# Fitting a minibinder to a BON domain protein

The target is a BON domain-containing protein from Burkholderiaceae, and the sequence used here may be only one domain of it.

Target sequence: MAGAHAQMAGSDAEPTTAVSGTADKKALKAANRKFQKTVMRSLSQTRGLDASNILVVARGAVVTLAGSVPKAEQVELAVSTARAVSGVSEVRNDLTIRPEGL

The binding site combines positive charge with exposed hydrophobic surface. Its helical part presents K25, K29, R33 and K37. Nearby, a strand displays the nonpolar side chains of L55 and V57, with the polar loop residues S52 and N53 at one end and R59 at the other.

The binder is a helical miniprotein of 93 residues.

Starting sequence: SYAEELLAFVIKVDPEASEEEKREYRTALEEMARSEESRRMIEEVVDLIRANPDELVREGLDYIREFRRDNPKSSMAVVLMALMYFIIDEMSN

Backbone model:
């Protein structure tokens, strides 16, 4: 039933490994922060993208881009760059456009 | 106010911030406070700090140092937002 359990769990806050304890949640949070760092680095290395006002937030395989970019074309570039990072299943775009000078 | 309380916290966990960077933190918080959604986030973060002050000072110091080292071009607004999300995530179950 382990495979069926993982599929049937329905994600109602009980992942496959339900061993409780602060250590498991701490490891998950650390993995999320490492994943955020990987996506953030990819954005920073992308030509034509000013990532200085972008924050990456990861919860599992869902990545949210928050903050701003100075030009509209950079929104699409940031989203496509984040989407191309291995392990990202969904990108949520919360970016706004703020011309330079902010 | 909640915004001033969060400002005091971020300055405490970024003790190497220059006077200009401190002003940038303040400006970022003032801009966030103009939005109802951002005000609620500020209030949530401050409530978490009040509930866990020593832990969040300790962890915030380490987080800010690492984040700024890894993201030297990020604005203080981004650093502030990163800290706020870190606090919310750290205190979630």
């Amino acid at each position: 039933m382990a495979g069926a359990h993982a599929q049937m769990a329905g994600s109602d806050a009980e992942p496959t490994t339900a061993v409780s304890g602060t250590a498991d949640k701490k490891a998950l949070k650390a993995a999320n922060r490492k994943f955020q760092k990987t996506v953030m680095r990819s954005l920073s290395q992308t030509r034509g993208l000013d990532a200085s006002n972008i924050l990456v937030v990861a919860r599992g395989a869902v990545v949210t881009l928050a903050g701003s970019v100075p030009k509209a074309e950079q929104v699409e570039l940031a989203v496509s760059t984040a989407r191309a990072v291995s392990g990202v299943s969904e990108v949520r775009n919360d970016l706004t456009i703020r011309p330079e000078g902010l | 106010s909640y915004a001033e309380e969060l400002l005091a916290f971020v300055i405490k966990v970024d003790p190497e911030a220059s006077e200009e960077e401190k002003r940038e933190y303040r400006t970022a918080l003032e801009e966030m406070a103009r939005s109802e959604e951002s005000r609620r986030m500020i209030e949530e973060v401050v409530d978490l700090i009040r509930a866990n002050p020593d832990e969040l000072v300790r962890e915030g110091l380490d987080y800010i140092r690492e984040f700024r080292r890894d993201n030297p071009k990020s604005s203080m607004a981004v650093v502030l937002m990163a800290l706020m999300y870190f606090i919310i995530d750290e205190m979630s179950n």

Binder residues V78, M81, A82 and Y85 of helix 5 gather around target L55, joined by F67 of helix 4. The binder's D70, D89 and E90 pair with basic side chains, while its S75 hydrogen-bonds to the target's loop.

All structures and binding effects described here are computed predictions rather than measurements. Each mutant is made from, and compared with, the best design so far, called the template. Edits always refer to binder residues.

## Helix 5 and the target strand

M81F is predicted to be severely damaging. In the template, this helix 5 methionine rests against target L55, but with phenylalanine the binder cannot be placed reliably on the target. Both side chains are hydrophobic, so shape is the likely problem: methionine can bend into a space that may not admit a rigid ring.

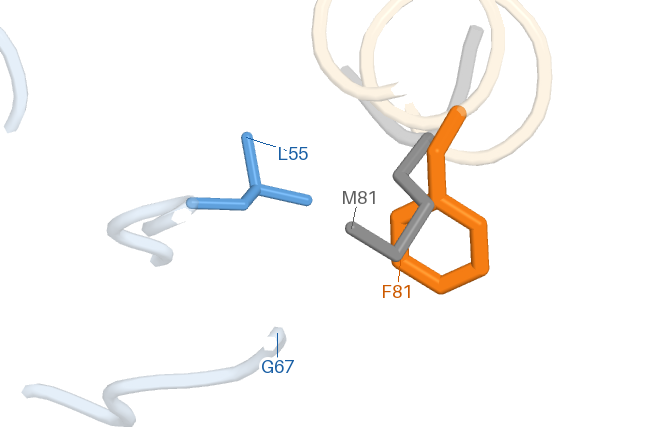
M81F is shown with target L55 and G67, with the old side chain gray, the new one orange and target residues blue. Dashes in these pictures mark polar contacts in a single prediction; the text goes by what most predictions agree on, which may be fewer bonds.

With D89N, farther along helix 5, the modelled interaction gets weaker. Aspartate forms salt bridges with target R33 and R59 and a backbone hydrogen bond with target K29, whereas asparagine only grazes target K29, Q36 and V57. The binder also shifts, rearranging its hydrogen bonds to the target's loop. The neutral amide appears to give up ionic attraction without supplying anything in its place.

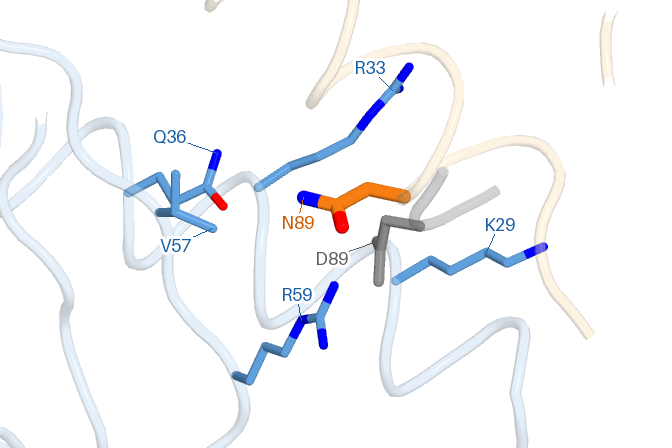
D89N is shown with target K29, R33, Q36, V57 and R59.

## The rim of the interface

K73M, in the loop before helix 5, is predicted to diminish binding. Lysine and methionine alike make only glancing contact with target S52, so the contacts do not explain the loss.

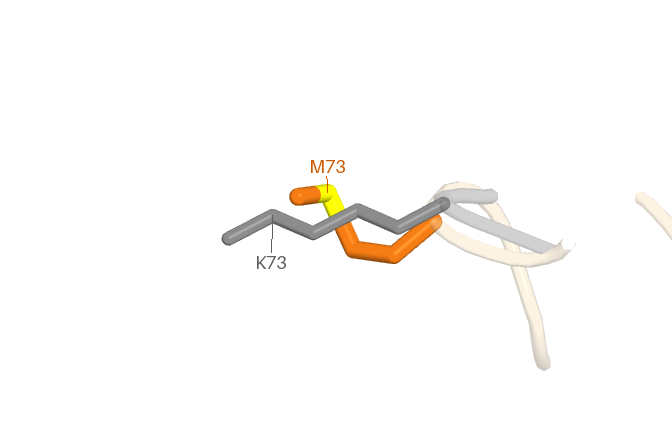
K73M is shown alone, with no target residue near enough to draw.

The helix 2 edit E31A is predicted to be tolerated, leaving binding about the same. Glutamate forms a salt bridge with target R98, and alanine has no lasting contact with the target. Such a peripheral ion pair may contribute little because water competes for the charges. The edit offers no clear gain and is not carried forward.

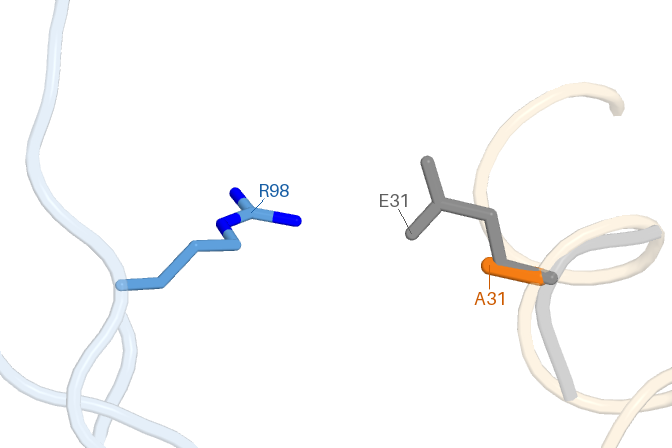
E31A is shown with target R98.

Back in the binder's loop, S74A makes the modelled interaction much weaker. Serine lightly brushes target M40 and S52, and alanine brushes target N53, a difference too small to account for the result. The hydroxyl may help shape the binder's own loop, though this is only an inference.

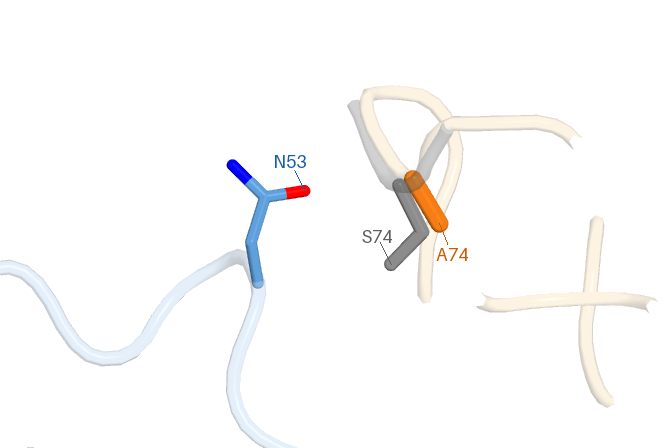
S74A is shown with target N53, with the old binder laid onto the new pose.

## The hydrophobic patch and the neighboring helix

A82W is predicted to diminish binding sharply. The small helix 5 alanine sits against target L55, while tryptophan reaches target Q36 and V56 as well. Binder D70 gains a salt bridge to target R41, but binder F67 and V78 lose their hold on target L55, and binder D89 parts from target R59. The bulky indole probably makes its contacts by displacing neighbors that already fit well.

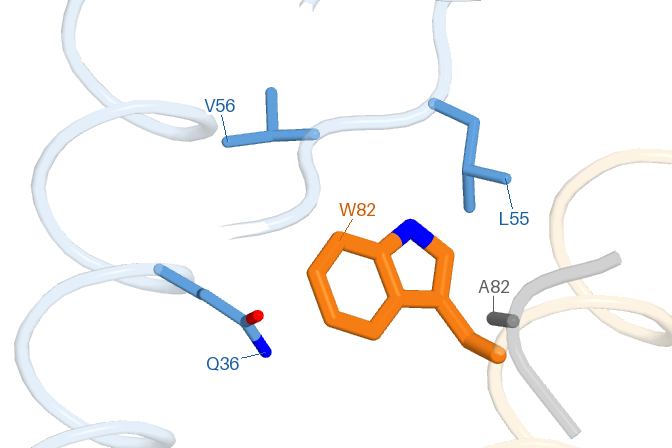
A82W is shown with target Q36, L55 and V56.

One helical turn earlier, V78M is also predicted to be highly damaging. Methionine meets target N53, I54 and L55 just as valine does, but the binder moves. Its S75 loses hydrogen bonds to target S52 and N53, and its E31 separates from target R98. New contacts from binder Y85 to target A66 and from binder E90 to target K29 do not compensate. Compact valine seems to set the spacing that lets the loops meet.

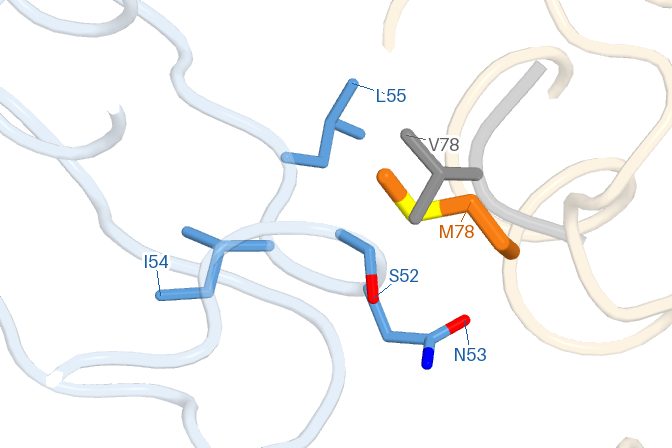
V78M is shown with target S52, N53, I54 and L55.

The modelled interaction gets weaker with E90G, near the end of helix 5. Glutamate makes a salt bridge with target R33 and a backbone hydrogen bond with target K29. Glycine scarcely reaches that lysine, and binder S92 loses its own backbone hydrogen bond to it. Lost charge pairing and a more flexible helix end may both contribute.

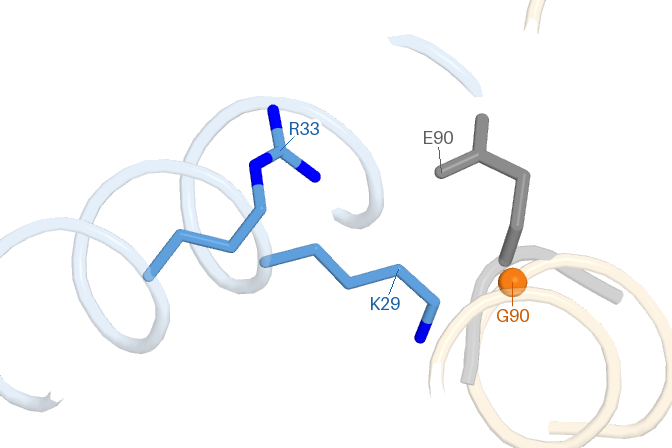
E90G is shown with target K29 and R33.

In helix 4, F67W brings a large drop in predicted binding. Tryptophan still lies against target L55, as phenylalanine does, but binder V78 no longer contacts that leucine. As with A82W, enlarging one member of the cluster appears to crowd out another.

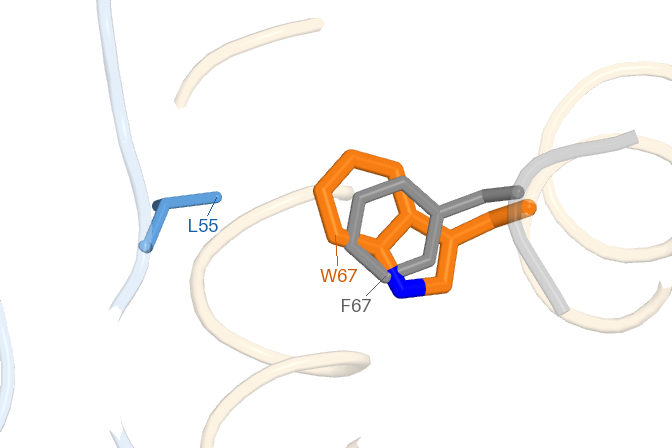
F67W is shown with target L55.

E90Q is predicted to be damaging. Glutamine has nearly the shape of glutamate and hydrogen-bonds to target R33, but the salt bridge is gone, as is the backbone bond to target K29. Binder D89 also loses its pairing with target R59. Since glycine and glutamine both fall short, the negative charge is probably what suits position 90.

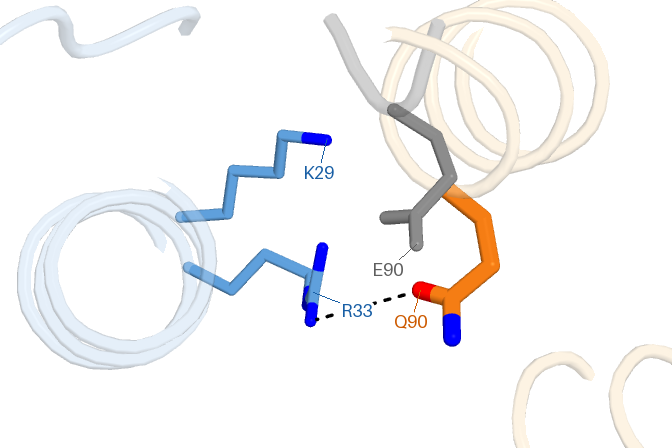
E90Q is shown with target K29 and R33.

## The basic surface and the binder's loops

At the binder's C-terminus, N93W is predicted to diminish binding. Asparagine hardly engages target K25, whereas tryptophan makes a backbone hydrogen bond to it and spreads over target K25, L28 and K29. Meanwhile, binder S92 loses its backbone hydrogen bond to target K29. Added packing at a mobile chain end may be worth less than the arrangement it disturbs.

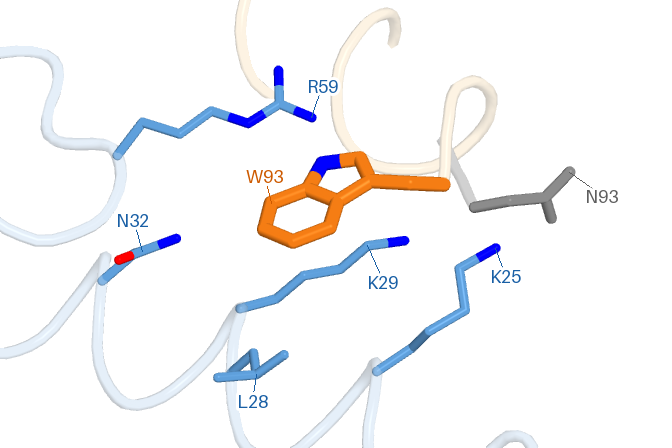
N93W is shown with target K25, L28, K29, N32 and R59.

The I88R mutant has a weaker modelled interaction than the template. This helix 5 isoleucine has no consistent partner on the target, but arginine brings a positive charge close to target R59. Repulsion is the likely cost, showing how a longer side chain can draw a bystander position into the interface.

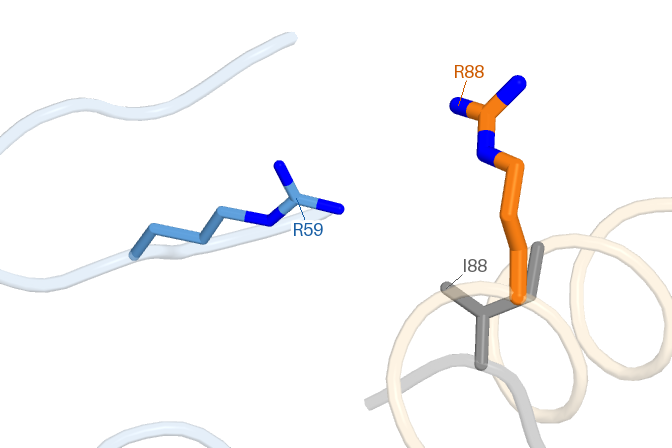
I88R is shown with target R59.

D70R, a charge reversal in helix 4, is predicted to be strongly damaging. Aspartate forms a salt bridge with target K37, while arginine lies against that lysine with like charges close together. The hydrogen bonds of the binder's loop rearrange, and its V78 comes away from target I54 and L55. Local repulsion thus seems to unsettle the hydrophobic patch too.

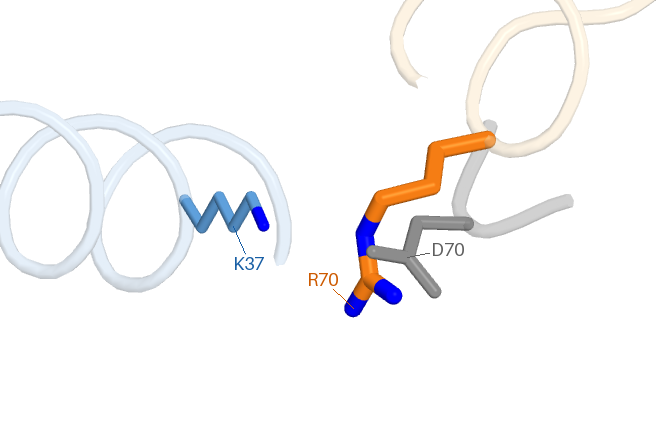
D70R is shown with target K37.

S92E, in the tail after helix 5, is predicted to boost binding. Glutamate keeps the backbone hydrogen bond that serine makes with target K29 and adds a salt bridge to target R59. Elsewhere, binder N71 comes to rest on target M40. The gain plausibly comes from extending a negative charge toward the basic surface while the backbone stays anchored. This mutant becomes the template.

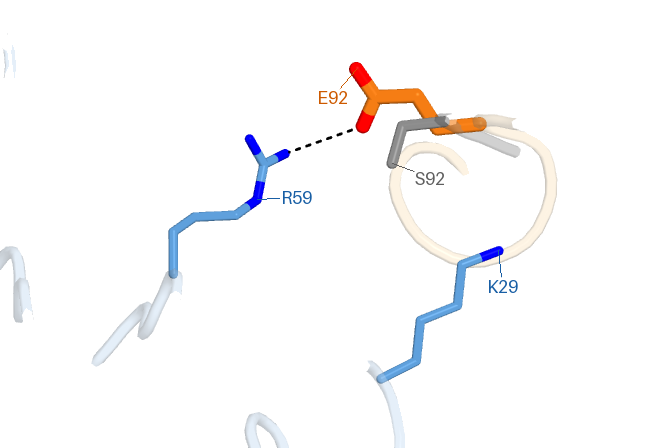
S92E is shown with target K29 and R59.

On the new template, K73N is predicted to diminish binding greatly. Lysine only skims target S52, yet the asparagine mutant has no dependable bound arrangement. Direct contacts again offer no explanation. Taken with K73M, the result suggests that lysine may support the conformation of the binder's loop.

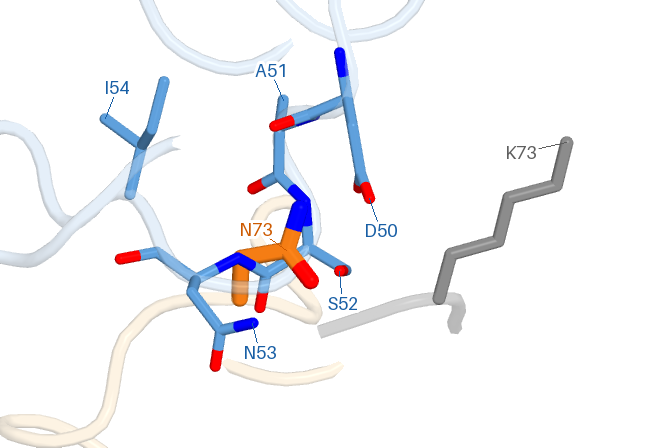
K73N is shown with target D50, A51, S52, N53 and I54, with the mutant laid onto the earlier design's pose.

With D89L, the modelled interaction gets stronger. In this template, aspartate lies against target K29, makes a backbone hydrogen bond to it and pairs with target R33, while target R59 pairs with binder E92. Leucine trades the aspartate's contacts for packing against target R59. Binder A82 regains contact with target L55, and binder N71 leaves target M40. In the loop, binder S74 takes over from S75 in bonding to the backbone of target S52, and binder S75 gains a backbone hydrogen bond to target N53.

Arginine has a hydrocarbon stem as well as a charged tip, so it can accept a nonpolar neighbor alongside an acidic one. This may explain why leucine helps where asparagine does not, although those edits are made on different templates. D89L joins S92E in the template.

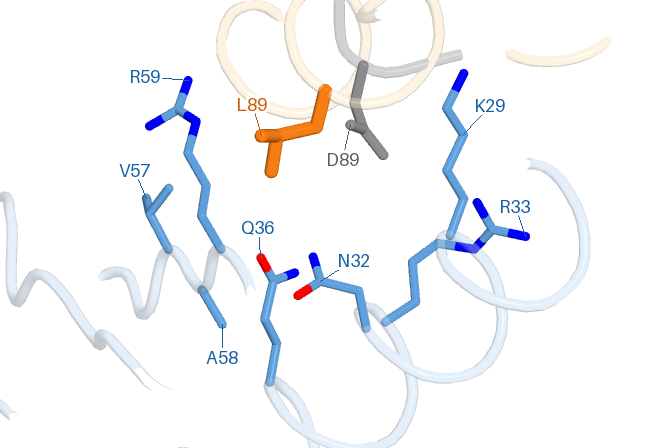
D89L is shown with target K29, N32, R33, Q36, V57, A58 and R59.

E92S, which restores the original serine while keeping L89, is predicted to be very damaging. The backbone hydrogen bond to target K29 survives, but the salt bridge to target R59 disappears. This points to the glutamate side chain as the important feature, perhaps especially so once position 89 carries no charge. The template keeps E92.

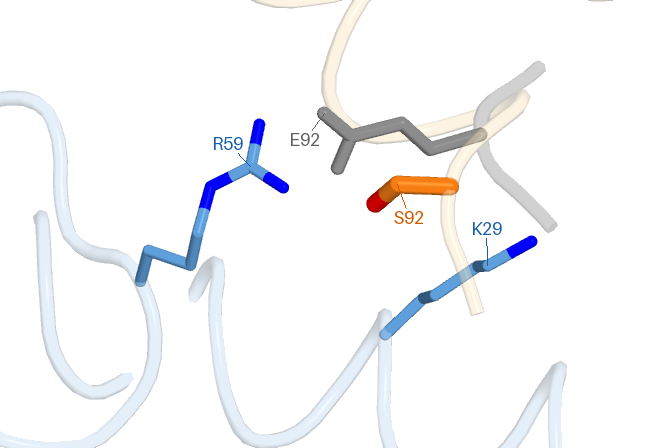
E92S is shown with target K29 and R59.

## The interface as a whole

The best design carries D89L and S92E. It is predicted to bind better than the starting design, and its interface is modelled with confidence.

Final sequence: SYAEELLAFVIKVDPEASEEEKREYRTALEEMARSEESRRMIEEVVDLIRANPDELVREGLDYIREFRRDNPKSSMAVVLMALMYFIILEMEN

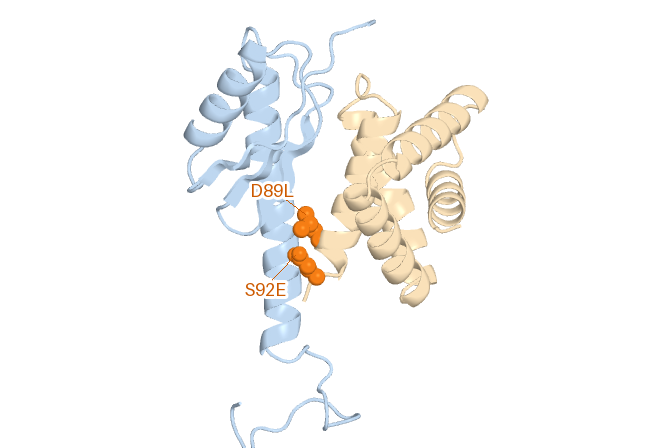
The final complex is shown with the target pale blue, the binder pale orange and the side chains changed by D89L and S92E as orange spheres.

The predictions favor a closely fitted hydrophobic cluster on and beside the target's strand. Binder F67, M81, A82 and Y85 surround target L55, with Y85 also covering target V57. Binder V78 rests on target N53, and binder F86 on target R33. Extra bulk is best avoided at binder positions 67, 78, 81 and 82, where each larger side chain tried carries a heavy predicted cost.

Around that cluster, the models favor acidic partners for the target's basic residues: binder E90 for R33, binder E92 for R59, and a helix 4 carboxylate for K37, supplied by D70 at the start and E66 in the final model. With E92 present, binder position 89 does better as a leucine lying against target R59. Arginine at binder position 70 or 88 is disfavored, as is tryptophan at 93, while the outlying salt bridge from binder E31 appears dispensable.

The predictions also favor preserving the binder's polar loop, where S74 and S75 hydrogen-bond to target S52 and N53. Binder K73 is worth keeping as well, since both replacements lower predicted binding despite its slight contact with the target.